# An antibody Fv against an archaeal 4Fe-4S dicluster protein

A loop phenylalanine stood out at this site on an archaeal 4Fe-4S dicluster domain-containing protein. In the starting Fv, side chains from both VH and VL gathered around it. Every structure and outcome described here came from computation, and none was measured in an experiment.

Target sequence: MVKFRYDHKKCDLPYDPLELRPTKCLKCLEICPNSLLMFRPLKKKDKDGAPVRYEIHMIFKSYANKFCPECLKCVETCPSEAINISI

Starting design: VH: EVQLEESGGGLVTPGGSLRLSCAASGYTIRKYIMSWVRQTPEKRLEWVAFIIGRGGLTSYPDTVKGRFTISRDDAKNTLYLQMSSLQSEDTAMYYCTRGMYNNDEYWGRGTTLTVSS VL: QAVVTQESALTTSPGETVTLTCRSSTGAVDVDYYPNWVQEKPDHLFTGLIGAAYHRYAGVPVRFSGSLIGGKAALTITGAQTEDEAIYFCALNYDITTVFGGGTKLTVL

Here is the predicted structure of the unmutated complex.
């Protein structure tokens, strides 16, 4: 069973309410051949009620268990080594 | 300017087949999760299929698995739902949708399927 | 097998704040369910409001907000308006499946 980990300390995705998406690196999302990675606003909020940042999350775990053990392109492409998949 | 327009609904007898179409404009459907959702006569919403990403992986609830097939034609920017072995419980308004997660969400106006003897 | 439960009906008045909730039979709702809110108006006009629990879609009025409260997904309308009279559905995602709630009929009087 794959376990996906994202370390925001190595890859910070500041929340931007005007852009509706992170404006920085999303190479891990772009490389995934099955589109299994998404960004989302963190549930932790700042003093103004806004999410403090985005995080990267793996959706569709059933498909990930099938395809990710033979792939790992998202781990390999991340320039800051913020992504890890434990098989 | 995103627009989704369903078509192909109609009256079918039990056991019959029908294909629904959804013409999409204003974006490239290949890049997004696309879904079919139906609203039953009892006003319940039921998800019936989705197709994801560039790989085109699909998923179905057990109620339609094996009878319904979602597909798309990227050149025509069109989503399909092939339905077979139709039952009276499949009677509903069928909607083509794009969205969820971190994308904007769009719905078509729906197309009606009636399964009746 | 999961059941998603919403209030069947709520009544509010113009200018009031109202909160709709969305509960999962499987336990507390968090961001992993990617809670989604959609509005239905006559005739069969569906408009997406909120995705991933918190994300208000483009063009959706700022009076609509999404949150997670007490193990449920919530949709709050701050300063309800008469045009907000509608049916509101939530959807929760369970890995590769999606389940809708029964919908909440909101009346604004």
């Amino acid at each position: 069973m794959v376990k996906f980990r994202y370390d925001h300390k190595k890859c910070d995705l500041p929340y931007d309410p005007l852009e509706l998406r992170p404006t920085k690196c999303l190479k891990c999302l772009e490389i995934c051949p099955n589109s299994l990675l998404m960004f989302r606003p963190l549930k932790k909020k700042d003093k103004d009620g806004a999410p403090v940042r985005y995080e990267i999350h793996m959706i569709f775990k059933s498909y990930a268990n099938k395809f990710c053990p033979e792939c790992l392109k998202c781990v390999e492409t991340c320039p800051s080594e913020a992504i890890n998949i434990s098989i | 300017e995103v627009q989704l327009e369903e078509s192909g609904g109609g009256l079918v007898t039990p056991g019959g087949s029908l294909r629904l179409s959804c013409a999409a404009s204003g974006y490239t459907i290949r890049k997004y999760i696309m879904s079919w959702v139906r609203q039953t006569p009892e006003k319940r919403l039921e998800w019936v299929a989705f197709i994801i990403g560039r790989g085109g992986l699909t998923s179905y609830p057990d109620t339609v698995k094996g009878r319904f097939t979602i597909s798309r034609d990227d050149a025509k920017n069109t989503l399909y739902l092939q339905m077979s072995s139709l039952q009276s419980e499949d009677t509903a308004m069928y909607y083509c949708t794009r969205g969820m997660y971190n994308n904007d969400e769009y719905w078509g106006r729906g197309t009606t399927l009636t399964v009746s003897s | 097998q999961a059941v998603v439960t919403q209030e069947s009906a709520l009544t509010t008045s113009p200018g009031e704040t109202v909160t709709l909730t969305c509960r999962s039979s499987t336990g507390a709702v968090d961001v992993d369910y990617y809670p989604n809110w959609v509005q239905e108006k006559p005739d069969h006009l569906f408009t997406g409001l909120i995705g991933a629990a918190y994300h208000r879609y483009a063009g959706v009025p700022v009076r609509f907000s999404g949150s997670l409260i007490g193990g449920k997904a919530a949709l709050t309308i701050t300063g309800a308006q008469t045009e907000d009279e509608a049916i509101y559905f939530c959807a929760l995602n369970y890995d590769i499946t999606t389940v809708f709630g029964g919908g909440t009929k909101l009346t604004v009087l």

That phenylalanine was target Phe60, with Tyr63 nearby and Arg40 facing VL. Binder residues always carry VH or VL, and unprefixed residues belong to the target. Numbering is sequential along each chain and follows no antibody scheme. Each variant was built on, and compared with, the best design up to that point, called the template.

## The Pro33 loop and the Phe60 patch

The first variant combined VH p.Gly55Ser with VH p.Asp104Asn, and I'd call it a winner for predicted binding. VH Ser55 kept the glycine's backbone hydrogen bond with Pro33 and added a side chain that rested against Asn34. VH Tyr101 also gained contact with Met38 and Ile59. VH position 104 had no steady contact in either form, so the serine was the likelier contributor, although it was not tested alone. Both edits entered the template.

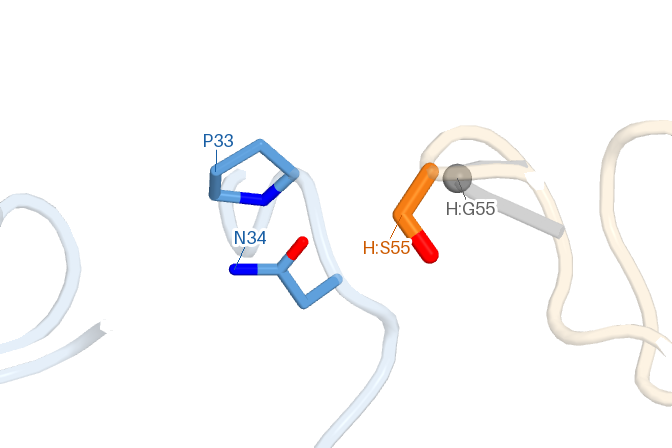
VH p.Gly55Ser beside target Pro33 and Asn34, with the old residue in gray, the new in orange and the target in blue. Throughout, dashed lines are the polar contacts of just the one model drawn; a bond that most other predictions lack is treated as absent in the text.

Together, VH p.Tyr101Asp and VL p.Ile96Leu rendered the binder less potent in the prediction. VH Tyr101 had lain against Met38, Ile59 and Phe60, whereas aspartate only grazed Met38. VL Leu96 still met Phe60 and Tyr63 and added Ser62. A short, charged side chain probably covered this hydrophobic surface poorly. The template was unchanged.

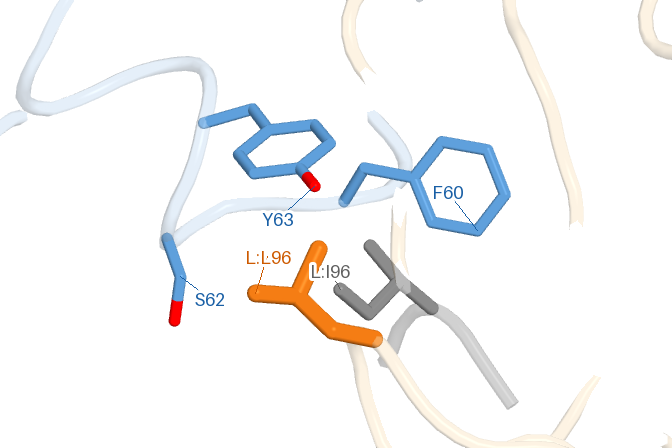
VL p.Ile96Leu with target Phe60, Ser62 and Tyr63.

The model output for VH p.Phe50His, VH p.Ile52Thr, VH p.Asn103His and VL p.Val31Glu was greatly improved binding. VH His50 stayed against Phe60 and newly touched and hydrogen-bonded to Tyr63, a natural role for a ring with polar nitrogens. VH Thr52 preserved contact with Phe60 and Tyr63, VL Glu31 remained against Arg40, and VH position 103 still had no steady partner. Nearby, the VH Gly53 backbone gained a hydrogen bond to Ser35. No single edit could take the credit, and all four were carried forward.

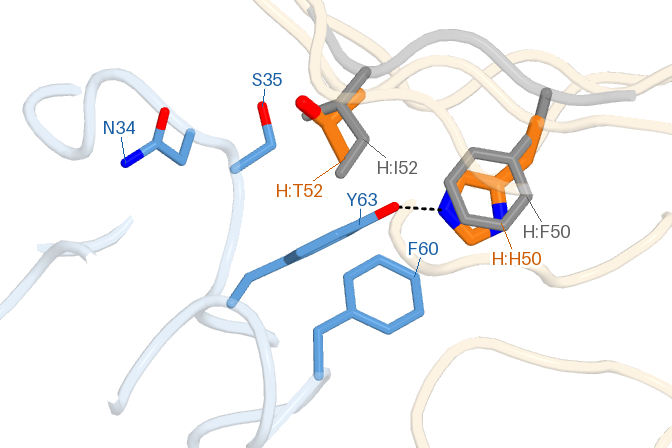
VH p.Ile52Thr and VH p.Phe50His among target Asn34, Ser35, Phe60 and Tyr63.

## The surface around Met38 and Arg40

When it came to VH p.Tyr101Lys with VL p.Tyr34Asn, predicted binding got much worse. VH Lys101 reached Met38 and Ile59 but gave up the tyrosine's contact with Phe60. VL Tyr34 had covered Met38, Arg40 and Ile59, while asparagine merely brushed Met38 and Ile59. Removing both rings probably left this surface underfilled, and neither edit was kept.

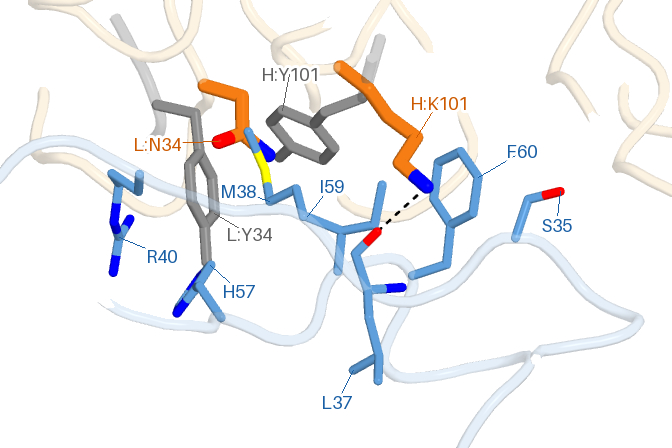
VH p.Tyr101Lys and VL p.Tyr34Asn near target Met38, Arg40, Ile59 and Phe60.

I'd call VH p.Arg54Trp plus VL p.Tyr34Phe a loser for modelled binding. VH Trp54 still leaned on Pro33 but lacked arginine's hydrogen bond to the Glu30 backbone. VL Phe34 kept Met38 and Ile59 while exchanging Arg40 for His57, and the salt bridge from VL Asp32 to Arg40 disappeared. This suggested that aromatic packing could not replace the polar interactions. The template stood.

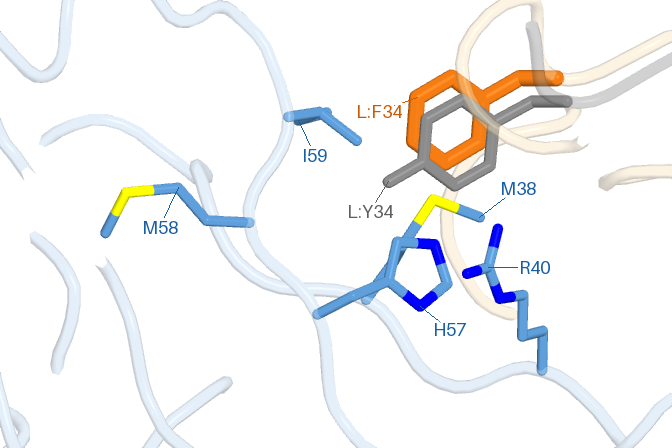
VL p.Tyr34Phe with target Met38, Arg40, His57 and Ile59.

## The Tyr63 region and the VL contacts

The pair VH p.Leu57Ser and VL p.Asp32Phe rendered the binder far less potent, as computed. VH Leu57 had spanned Asn34, Tyr63 and Phe67; serine hydrogen-bonded to Asn34 and touched Tyr63 but fell short of Phe67. VL Phe32 lay against His57 and could not form the salt bridge with Arg40. Either loss could have mattered, and both edits were dropped.

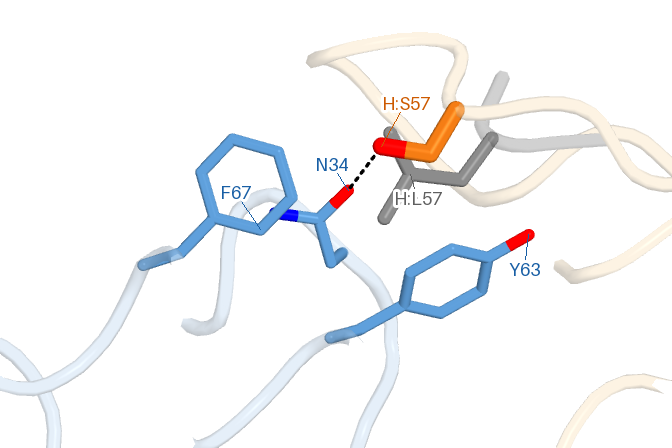
VH p.Leu57Ser facing target Asn34, Tyr63 and Phe67.

For VH p.Leu57Phe with VL p.Asp95Glu, the model returned severely impaired binding. VH Phe57 retained Tyr63 and Phe67 but traded Asn34 for Lys66, and VH Ser55 lost its side-chain hydrogen bond to the Pro33 backbone. VL Glu95 still bonded to the backbone of Lys61 and Ser62, yet lost aspartate's packing and side-chain bond with Ser62. Both replacements may have been too large, and neither was adopted.

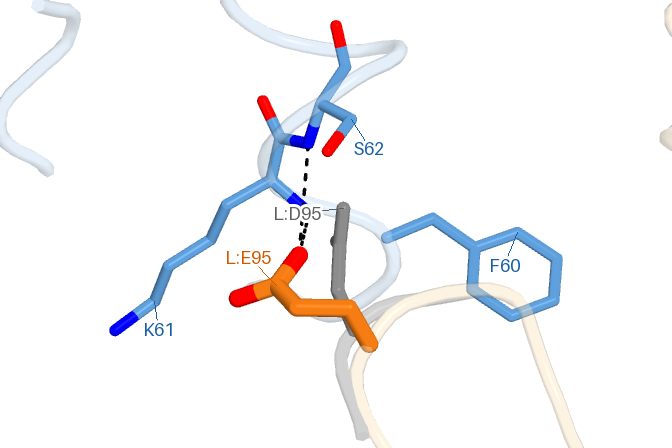
VL p.Asp95Glu beside target Phe60, Lys61 and Ser62.

With VH p.Leu57Met and VL p.His55Ser, expected binding got far worse. VH Met57 kept Asn34 and Tyr63 but met Lys66 in place of Phe67, hinting that leucine's branched shape mattered along with its hydrophobicity. VL His55 had contacted Pro41 and hydrogen-bonded to target Tyr54, whereas serine only skimmed Arg40 and Pro41. The template was retained.

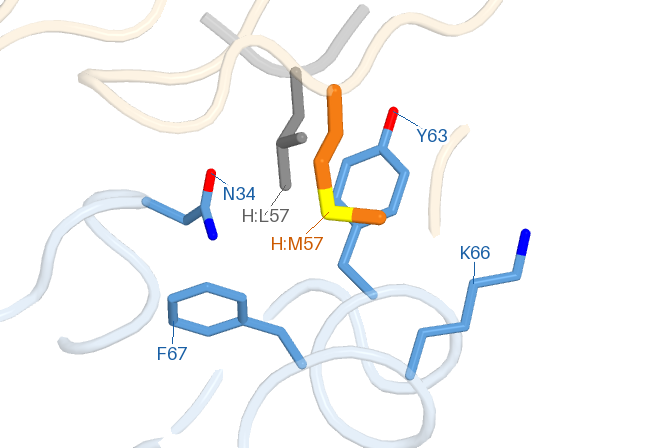
VH p.Leu57Met with target Asn34, Tyr63, Lys66 and Phe67.

## CDR-H2 and the Pro41 edge

I'd call VH p.Ser55Tyr with VL p.Ile96Phe a heavy loser for predicted binding. In the template, VH Ser55 hydrogen-bonded to Pro33 and Asn34, and VL Ile96 sat against Phe60, Ser62 and Tyr63. The variant could not be placed reliably on the target, so crowding by the new rings remained only a guess. It was set aside.

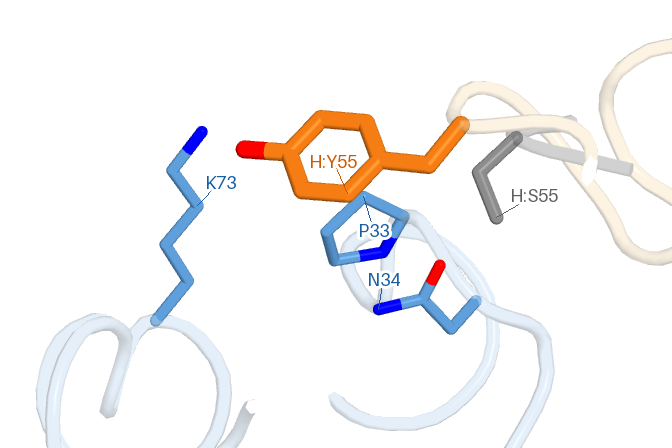
VH p.Ser55Tyr with target Pro33, Asn34 and Lys73.

Combining VH p.His50Tyr, VH p.Tyr101Arg, VL p.Tyr34Val and VL p.His55Phe rendered the binder much less potent in the model. VH Tyr50 lacked histidine's hydrogen bond to Tyr63. VH Arg101 and VL Val34 each touched only Met38, leaving behind the tyrosines' contacts with Arg40, Ile59 and Phe60. VL Phe55 added Leu20 and Phe39 but lost the hydrogen bond to target Tyr54, and the Arg40 salt bridge also went. Wider contact at the edge apparently did not compensate, and the edits were discarded.

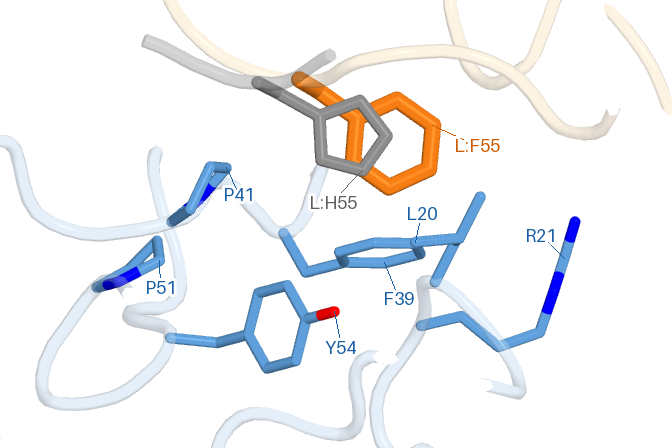
VL p.His55Phe among target Leu20, Phe39, Pro41 and Tyr54.

The model output for VH p.Ser55Asn and VL p.Glu31Lys was essentially unaltered binding. VH Asn55, also small and polar, kept the backbone bond with Pro33 and a hydrogen bond to Asn34. VL Lys31 put a positive charge near Arg40 but formed a salt bridge with Glu55, effects that may have cancelled. The template stayed as it was.

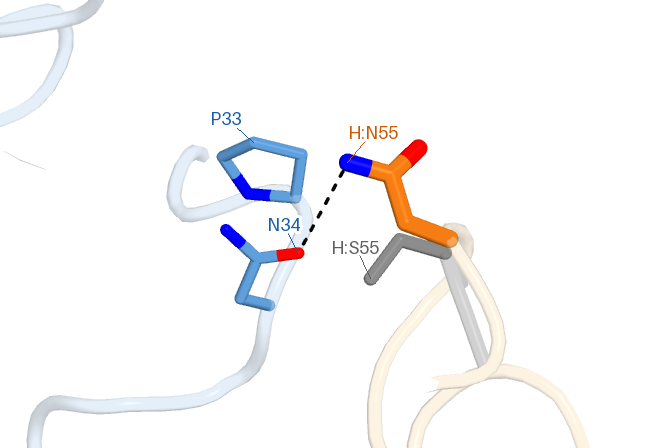
VH p.Ser55Asn beside target Pro33 and Asn34.

When it came to VH p.Arg54Tyr with VH p.Leu57Ala, computed binding got worse. VH Tyr54 stayed on Pro33 and formed a backbone bond with it, but lost the bond to Glu30. VH Ala57 still touched Tyr63 and Phe67 without reaching Asn34. Across the interface, VL lost its salt bridge and packing with Arg40, perhaps because the Fv had shifted. Neither edit went forward.

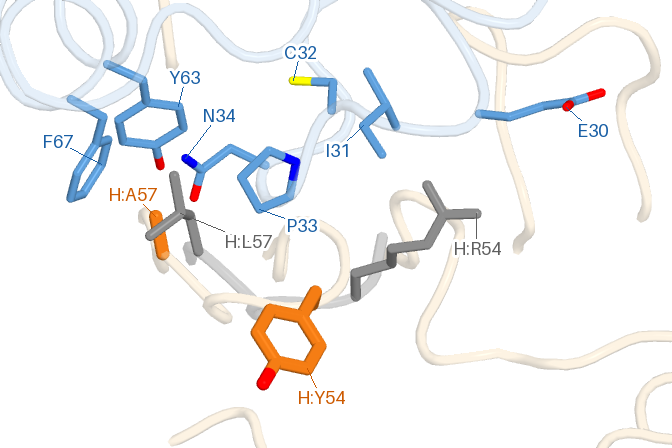
VH p.Arg54Tyr and VH p.Leu57Ala near target Glu30, Pro33, Asn34, Tyr63 and Phe67.

I'd call the set VH p.Ser55Gly, VH p.Leu57Gly, VH p.Tyr101Ile and VL p.His55Gln a loser by a wide predicted margin. VH Gly55 kept only its backbone bond, and VH Gly57 scarcely reached leucine's former partners. VH Ile101 met Met38 and Ile59 but missed Phe60, as did VH His50. VL Gln55 left Pro41 and target Tyr54 for Leu20 and Phe39. Thinner packing and the flexibility of glycine were plausible causes. The template held.

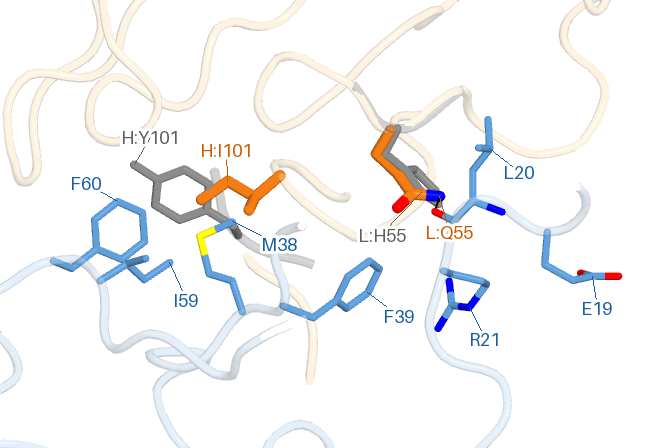
VL p.His55Gln and VH p.Tyr101Ile near target Leu20, Met38, Phe39, Ile59 and Phe60, with the old binder overlaid on the new pose.

## Across the VH loops

The edits VH p.Ile33Asp and VH p.Ser55Leu rendered the binder far less potent by prediction. VH Ile33 had pressed against Ser35 and Phe60, which aspartate hardly touched. VH Leu55 kept the backbone bond with Pro33 but could not make serine's side-chain hydrogen bonds. A charge beside a nonpolar ring and a greasy group among polar partners both looked like mismatches, and neither was kept.

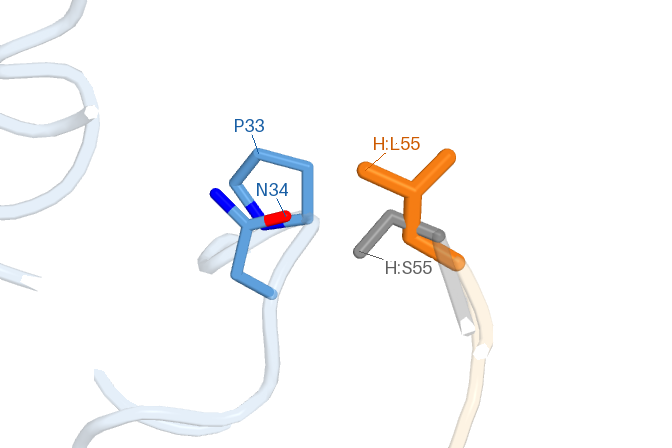
VH p.Ser55Leu with target Pro33 and Asn34.

For VH p.Asn104Asp with VH p.Glu105Asp, the model output was improved binding. Neither position had a steady target contact before or after. VL Tyr34 gained His57 and VL Glu31 lost Arg40, but the contacts did not explain the result. Both edits entered the template, returning VH position 104 to its starting aspartate.

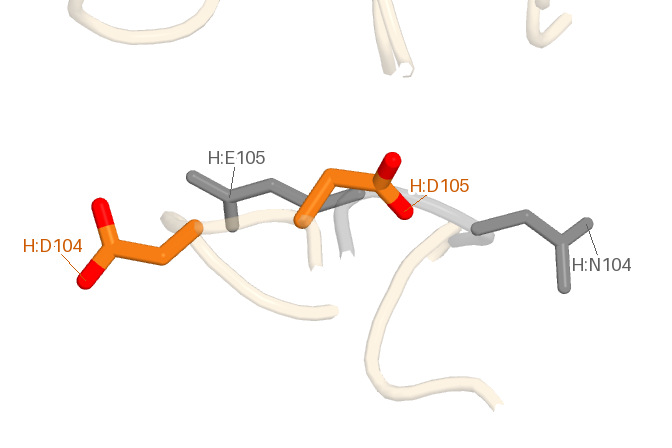
VH p.Asn104Asp and VH p.Glu105Asp, with the old binder overlaid on the new pose and no target residue near enough to draw.

## The whole interface

That template was the best design overall, with a confidently modelled interface and far better predicted binding than the start. It carried VH p.Phe50His, VH p.Ile52Thr, VH p.Gly55Ser, VH p.Asn103His, VH p.Glu105Asp and VL p.Val31Glu.

Final design: VH: EVQLEESGGGLVTPGGSLRLSCAASGYTIRKYIMSWVRQTPEKRLEWVAHITGRSGLTSYPDTVKGRFTISRDDAKNTLYLQMSSLQSEDTAMYYCTRGMYNHDDYWGRGTTLTVSS VL: QAVVTQESALTTSPGETVTLTCRSSTGAVDEDYYPNWVQEKPDHLFTGLIGAAYHRYAGVPVRFSGSLIGGKAALTITGAQTEDEAIYFCALNYDITTVFGGGTKLTVL

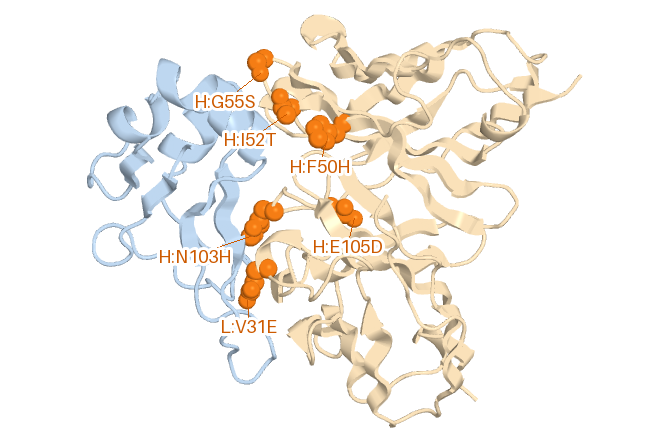
The final complex, with the target in pale blue, the binder in pale orange and side chains that differ from the start as orange spheres.

Because edits always came in groups, the preferences at individual positions remained inferences. The predictions favored enclosing Phe60 with hydrophobic VH Ile33 and VL Ile96, aromatic VH Tyr101 and compact VH Thr52, while VH His50 supplied both a ring and a hydrogen bond to Tyr63. They favored leucine at VH position 57 to span Asn34, Tyr63 and Phe67. Along the Pro33 loop, they preferred VH Arg54 and a small polar residue, serine or asparagine, at VH position 55.

On the other side, the predictions favored VL Tyr34 over Met38 and Ile59, VL Asp32 paired with Arg40, VL His55 bonded to target Tyr54, and the short VL Asp95 at Ser62. They argued against charged or aliphatic replacements for VH Tyr101, a charge at VH position 33, bulk at VH position 55, and giving up these hydrogen bonds or the salt bridge for extra nonpolar contact.